# Editing a minibinder for diphthine synthase

The target is diphthine synthase (DPH5) from Nitrososphaerota, possibly a single domain of it.

Target sequence: MHFTESDAINVLTKCLDKPSDNSSKIKNISVQMIEKYVPMVRKALEDIRPLYNDSKEFQEVFENAELYINDAENFLKQGKDETAVLSIGYADGLVDALRIAKGIDPKM

Starting binder: SEREEEARRRLAARLAEIARIPPEEAFLPEVGILVGILYVLLDVEGVSAKELIAGFSEEEKRRIKEILEEVYDLSPPYMKKLAKEVLDAIDS

Structure prediction before any mutation:
């Protein structure tokens, strides 16, 4: 799974720029983003893991991806919505890098 | 090895792709992906920040700098450290 959530993040970013009551709206969008993408990124990470079973140098990448996913959930609980979304983007970026390193096209 | 060299080449190409996204089209997920790729190249593959940056055009360096500076305050500490390494290499 690649991070094509640009539409949802694009909406989140544009809501941050609006003069209206953005805080409740941004929180709702951020919650939806995290609830949707955390399981998707976790699954993508687990799906790629067997290709790296013999690669000790890449195990830290998996550990960091797991930390970023957990951090996204924790930042959301702390009210740090943009940092939460950025953290899940980082985890998806690590999955994307793992796919690229094996010559796997994230979109097919 | 040849596989490691090919993986580094693919990762650097993706990084350059993101660096060429026009500012009005770049969003937080693309920035996150950029930082994730930087982590793998610098910390796992062991590419020096200076060697990586030397492979980019001045426009790509400027764009990477803008992106990293824009998200720095939002980034968690471990991402800030990575961003700082790259920013220092660009500025040197």
């Amino acid at each position: 799974m690649h991070f094509t959530e640009s539409d949802a993040i694009n909406v989140l970013t544009k809501c941050l720029d609006k003069p209206s009551d953005n805080s409740s709206k941004i929180k709702n969008i951020s919650v939806q983003m995290i609830e949707k993408y955390v399981p998707m990124v976790r699954k993508a990470l687990e799906d790629i893991r067997p290709l790296y079973n013999d690669s000790k140098e890449f195990q830290e990448v998996f550990e960091n991806a797991e930390l970023y996913i957990n951090d996204a959930e924790n930042f959301l609980k702390q009210g740090k919505d943009e940092t939460a979304v950025l953290s899940i983007g980082y985890a998806d970026g690590l999955v994307d890098a793992l796919r690229i390193a094996k010559g796997i096209d994230p979109k097919m | 090895s040849e596989r490691e060299e090919e993986a580094r080449r693919r990762l650097a190409a993706r990084l350059a792709e993101i660096a060429r996204i026009p500012p009005e089209e770049a969003f937080l997920p693309e920035v996150g992906i950029l930082v994730g790729i930087l982590y793998v190249l610098l910390d796992v593959e062991g590419v020096s920040a200076k060697e990586l940056i030397a492979g980019f055009s001045e426009e790509e360096k400027r764009r990477i700098k803008e992106i990293l500076e824009e998200v720095y305050d939002l980034s968690p500490p471990y991402m800030k450290k990575l961003a700082k390494e790259v920013l220092d290499a660009i500025d040197s």

The site is mostly helical. It follows the target's Leu86, Tyr90, Gly93, Leu94, Ala97 and Ile100, with Phe58, Val61 and Tyr68 alongside.

Every structure here is modelled, and every effect on binding is calculated rather than measured. Each step edits the template, meaning the best design so far.

## Step 1: E30P

What does proline do in the binder's second helix?

Prediction: The design comes out behind, and the edit is dropped. Binder Glu30 has no stable target contact, yet with Pro30 the binder cannot be placed reliably. Proline lacks a backbone NH and may disturb the helix.

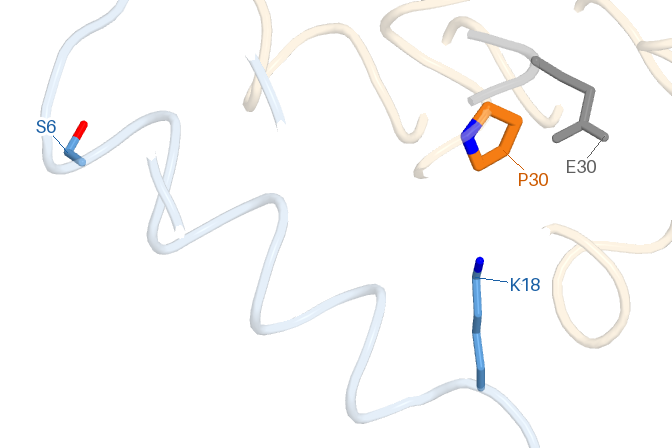
E30P with target Ser6 and Lys18, showing the old side chain in gray, the new in orange and the target's residues in blue. Only one of the repeated predictions is pictured each time, with dashes for its possible hydrogen bonds; some don't hold up in repeat predictions, and the text doesn't count them.

## Step 2: G36A

What follows from adding a methyl group further along that helix?

Prediction: The edit is predicted to be harmless, but is not kept. Binder Gly36 grazes target Tyr90, Gly93 and Leu94, while Ala36 rests against the last two. A methyl apparently fits without adding much.

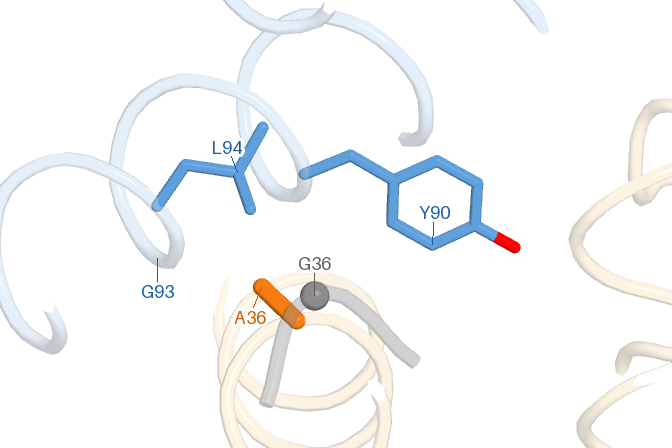
G36A with target Tyr90, Gly93 and Leu94.

## Step 3: V35I

How does isoleucine compare with valine in the second helix?

Prediction: This is expected to be a much stronger binder, and it becomes the template. Both side chains lie against target Tyr90, but the longer one may fit the ring better. Elsewhere, binder Phe27, Val31 and Ile33 gain contacts with target Ile9, Leu86 and Phe3, respectively, while binder Tyr39 loses its hydrogen bond to target Asn64.

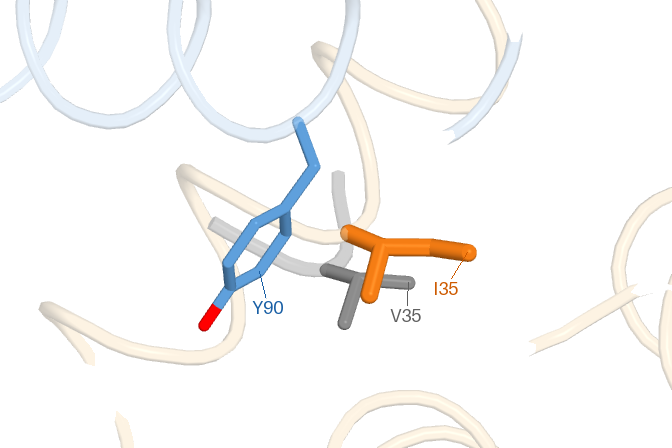
V35I with target Tyr90.

## Step 4: E45M, P76F, Y78A

What happens when the second helix, a loop and the fifth helix change together?

Prediction: The trio comes out behind and is discarded. Binder Phe76 keeps proline's contacts and adds target Ser87, while Met45, like glutamate, only brushes target Phe58. Binder Ala78 gives up tyrosine's light contacts, and Leu74 loses its backbone hydrogen bond to target Thr83. No single edit can be blamed.

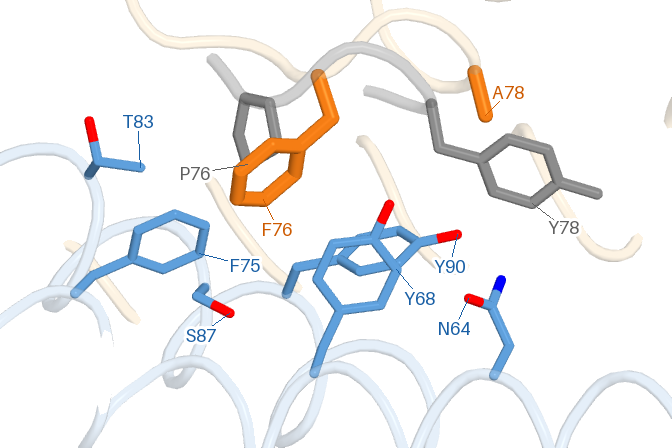
P76F and Y78A with target Asn64, Tyr68, Phe75, Thr83, Ser87 and Tyr90.

## Step 5: I37F, D43V, A83F

How do two phenylalanines and a valine fare across the second and fifth helices?

Prediction: They are predicted to be very harmful, so the template stands. Of the original binder residues, only Ile37 even skims the target, at Gly93. The variant has no reliable placement, perhaps because the added bulk upsets the binder's own packing.

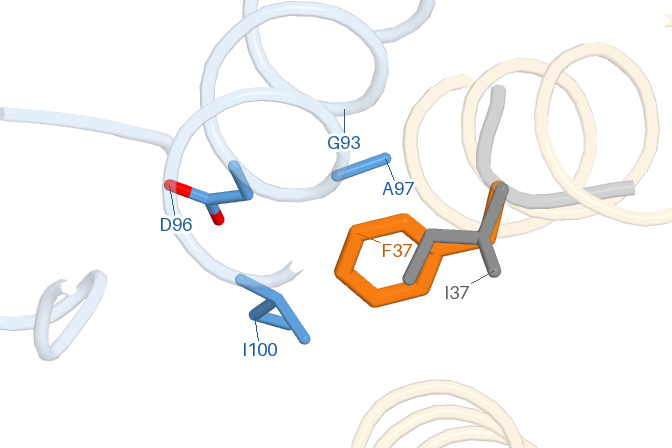
I37F with target Gly93, Asp96, Ala97 and Ile100.

## Step 6: I33V

What does trimming one carbon from this second-helix side chain do?

Prediction: Valine comes out ahead and joins the template. Binder Val33 keeps the backbone-to-backbone hydrogen bond with target Gly89 and still sits against Gly89, Asp92 and Gly93, but leaves Phe3. These contacts do not explain the gain.

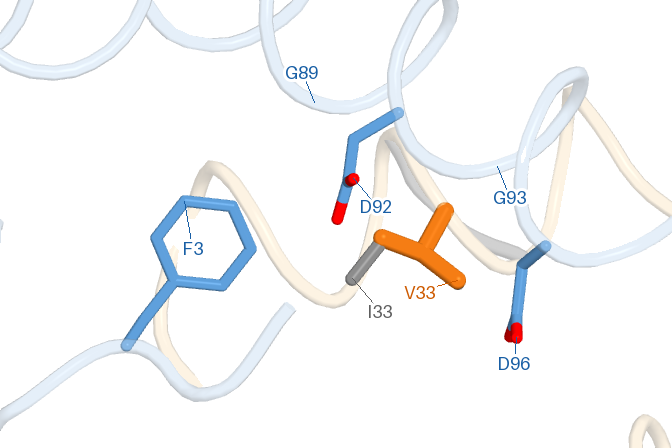
I33V with target Phe3, Gly89, Asp92 and Gly93.

## Step 7: P29V

What if valine replaces the proline early in the second helix?

Prediction: A much weaker binder is expected, so proline stays. Binder Pro29 nestles against target Phe3, Met33 and Val85, whereas valine misses Phe3. The binder shifts, and its Arg14 stops packing against target Ile100. Proline's rigid ring may help seat the helix.

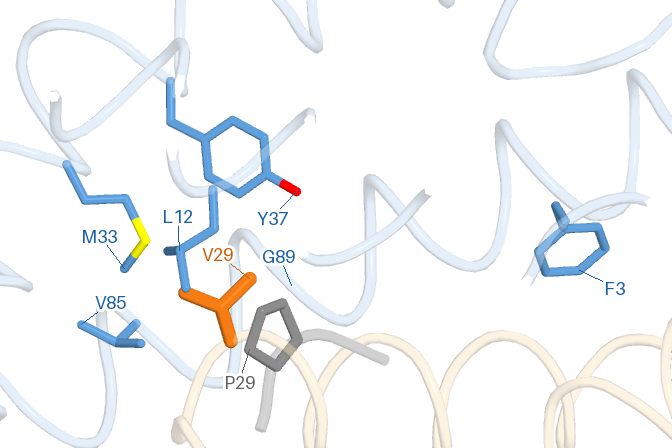
P29V with target Phe3, Met33 and Val85.

## Step 8: F27Y

Does a hydroxyl on this loop residue matter?

Prediction: The designs come out about level, and the template is unchanged. Binder Phe27 meets target Glu5, Ala8 and Asn10, while tyrosine retains only Ala8. The lost contacts seem to contribute little.

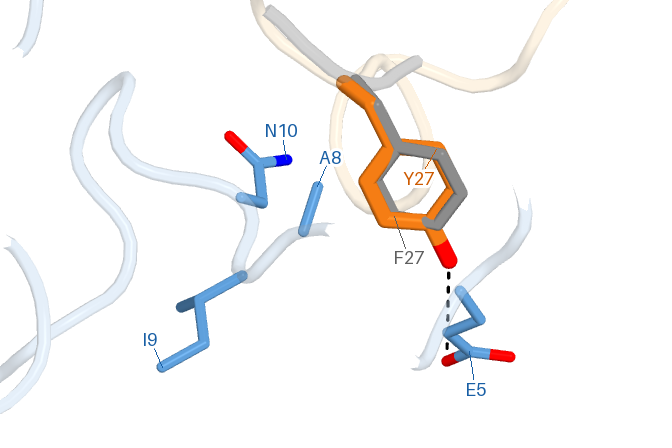
F27Y with target Glu5, Ala8, Ile9 and Asn10.

## Step 9: V71F

How does an aromatic ring fare in the fourth helix?

Prediction: The edit is predicted to be harmful and is left out. Binder Val71 lightly touches target Leu86, whereas phenylalanine leans on target Leu12 instead. The ring may be too large for the space valine occupies.

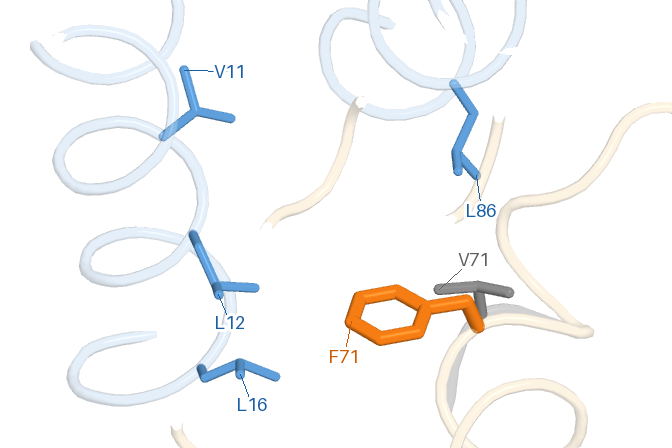
V71F with target Leu12 and Leu86.

## Step 10: P23L, P29L, Y78W

What if two prolines become leucines and the fifth helix takes a tryptophan?

Prediction: The design falls far behind and is set aside. In a binder loop, Leu23 reaches target Lys14. Binder Leu29 trades target Phe3 and Val85 for Tyr37, Ile88 and Gly89, and binder Trp78 hydrogen-bonds to target Tyr68. However, the binder shifts, and its Tyr39 loses packing against target Val61 and Tyr90. This echoes step 7, although the edits cannot be separated here.

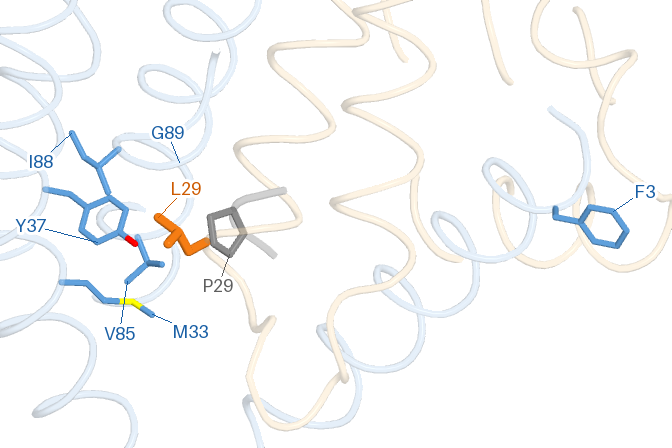
P29L with target Phe3, Met33, Tyr37, Val85, Ile88 and Gly89.

## Step 11: P76D

What does a negative charge do in the loop before the fifth helix?

Prediction: It is predicted to be harmless, though it is not adopted. Binder Pro76 rests on target Tyr68, Phe75 and Thr83. Aspartate keeps only Tyr68, adding a hydrogen bond to it, and sits near the like charge of target Asp71. Gains elsewhere, including a backbone hydrogen bond between binder Gly32 and target Tyr90, may compensate.

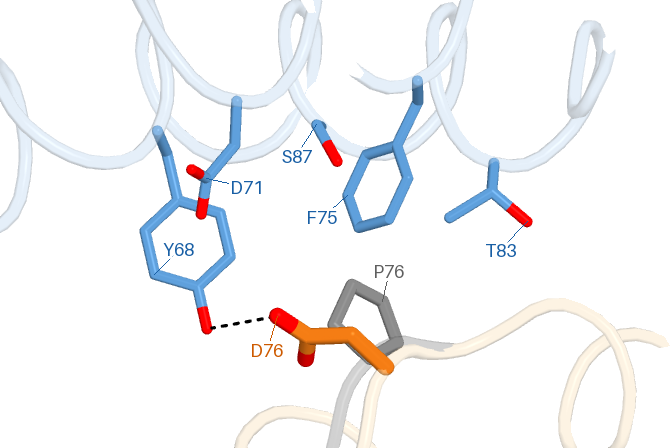
P76D with target Tyr68, Asp71, Phe75 and Thr83.

## Step 12: P76S

How does serine fare at the same position?

Prediction: It comes out far behind, and proline remains. Like aspartate, binder Ser76 hydrogen-bonds to target Tyr68 and loses Phe75 and Thr83. Local contacts therefore do not explain the difference, though serine brings none of aspartate's gains elsewhere.

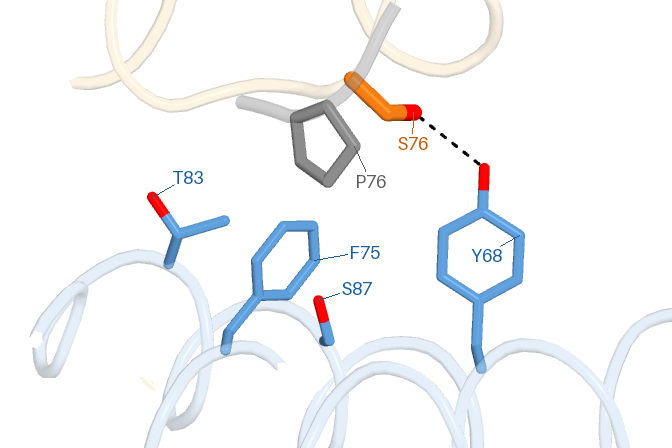
P76S with target Tyr68, Phe75 and Thr83.

## Step 13: I37T

What if this second-helix residue becomes smaller and polar?

Prediction: The variant is expected to be a much weaker binder and is dropped. Binder Ile37 grazes target Gly93 and Asp96, threonine only Gly93, and binder Val33 loses its packing against target Gly89. Isoleucine may support the neighbouring interface despite its light contact.

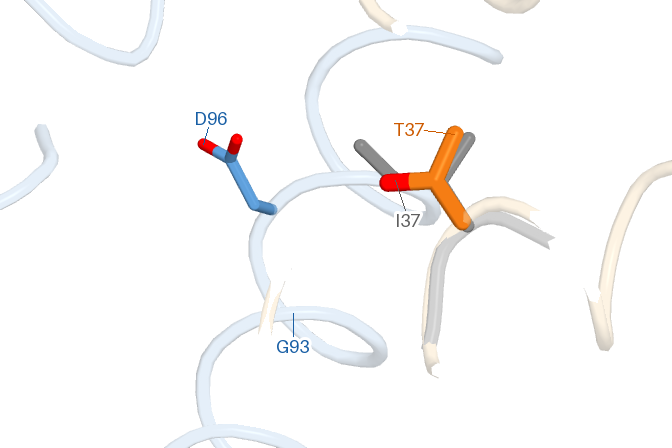
I37T with target Gly93 and Asp96.

## Step 14: G36S

What does serine do where alanine is tried in step 2?

Prediction: It is predicted to be very harmful, so glycine stays. Binder Ser36 meets target Gly93 and Leu94 and hydrogen-bonds to the backbone of Tyr90. Meanwhile, binder Arg14 loses its salt bridge to target Asp96, and binder Val33 its backbone hydrogen bond to target Gly89. Since alanine is tolerated, the hydroxyl probably unsettles this close fit.

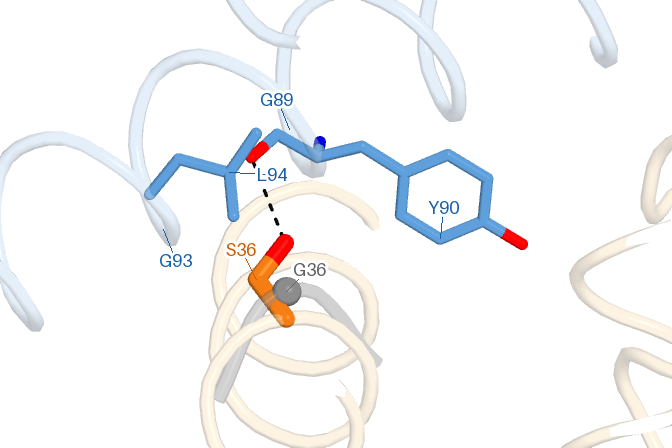
G36S with target Gly89, Tyr90, Gly93 and Leu94.

## Step 15: F27N, V31K, E59K

What comes of a loop asparagine plus lysines in the second and fourth helices?

Prediction: The combination comes out ahead and becomes the template. Binder Asn27 gives up phenylalanine's contacts, Lys31 only brushes target Leu86 where valine packs, and binder Lys59 has no lasting partner. Binder Val33 and Ile37 gain packing against target Phe3 and Ala97, respectively. The helix may sit better, but credit belongs to the set.

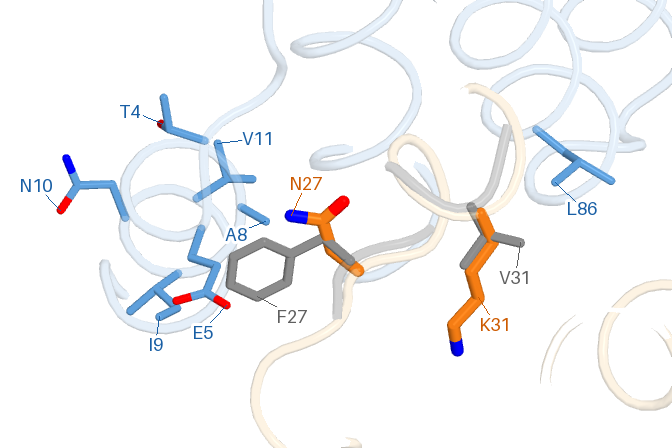
F27N and V31K with target Glu5, Ala8, Asn10 and Leu86.

## Step 16: L28F

How does phenylalanine compare with leucine at the start of the second helix?

Prediction: Binding is expected to be similar, and leucine is retained. Both side chains lie against target Glu82, Val85 and Leu86, so this patch seems to accept either hydrophobic shape.

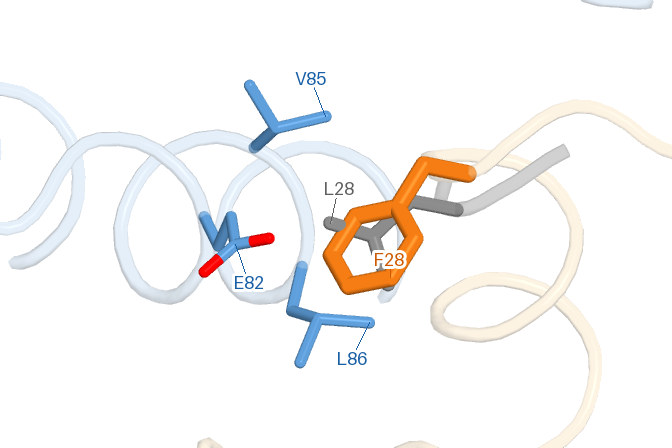
L28F with target Glu82, Val85 and Leu86.

## Step 17: N27I, V33F, V40L

What does more hydrophobic bulk do in the second helix and its preceding loop?

Prediction: The set is predicted to be harmless but is not carried forward. Binder Ile27 reaches target Ala8, and binder Leu40 adds target Phe58. Binder Phe33 keeps the backbone bond to target Gly89 and gains Met1, Asp92 and Asp96 while leaving Phe3. Binder Tyr39 loses target Tyr90, which may offset the gains.

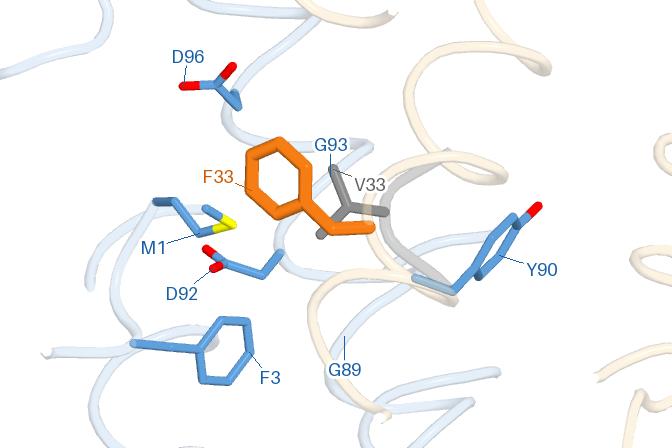
V33F with target Met1, Phe3, Gly89, Asp92, Gly93 and Asp96.

## Step 18: R14T

What if threonine replaces this arginine in the first helix?

Prediction: A weaker binder is expected, and the template stands. Binder Thr14 still touches target Ile100 but cannot form arginine's salt bridge with Asp96, a likely reason for the drop. The packing gained by binder Val33 and Ile37 in step 15 also disappears.

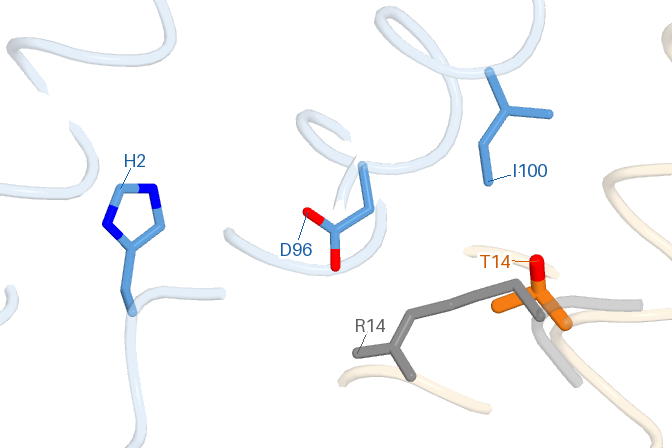
R14T with target His2, Asp96 and Ile100.

## The final design

The best design comes from step 15. It carries F27N, V31K, I33V, V35I and E59K, and comes out far ahead of the start in the prediction.

Final binder: SEREEEARRRLAARLAEIARIPPEEANLPEKGVLIGILYVLLDVEGVSAKELIAGFSEKEKRRIKEILEEVYDLSPPYMKKLAKEVLDAIDS

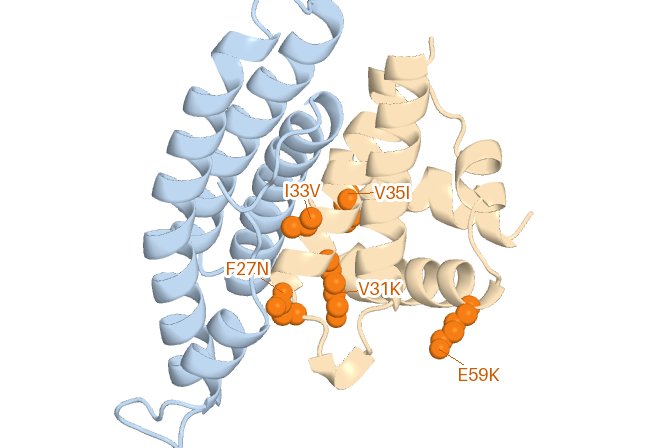
The final complex, with the target pale blue, the binder pale orange and side chains that differ from the start as orange spheres.

## What this target wants

The predictions favor a hydrophobic helix face laid closely along target Gly89, Tyr90 and Gly93. On the binder, that means Ile35 against the tyrosine, Val33 with its backbone bonded to target Gly89, glycine or alanine at 36, and nonpolar Ile37. Binder Pro29 and leucine or phenylalanine at 28 cover the patch around target Val85, while binder Tyr39 and Val40 cover target Val61.

On the flanks, the predictions favor positively charged binder Arg14 opposite target Asp96, a compact valine at binder position 71, and proline or aspartate at 76 beside target Tyr68. They disfavor replacing binder Pro29, or introducing proline at 30, serine at 36 or 76, threonine at 14 or 37, or phenylalanine at 71.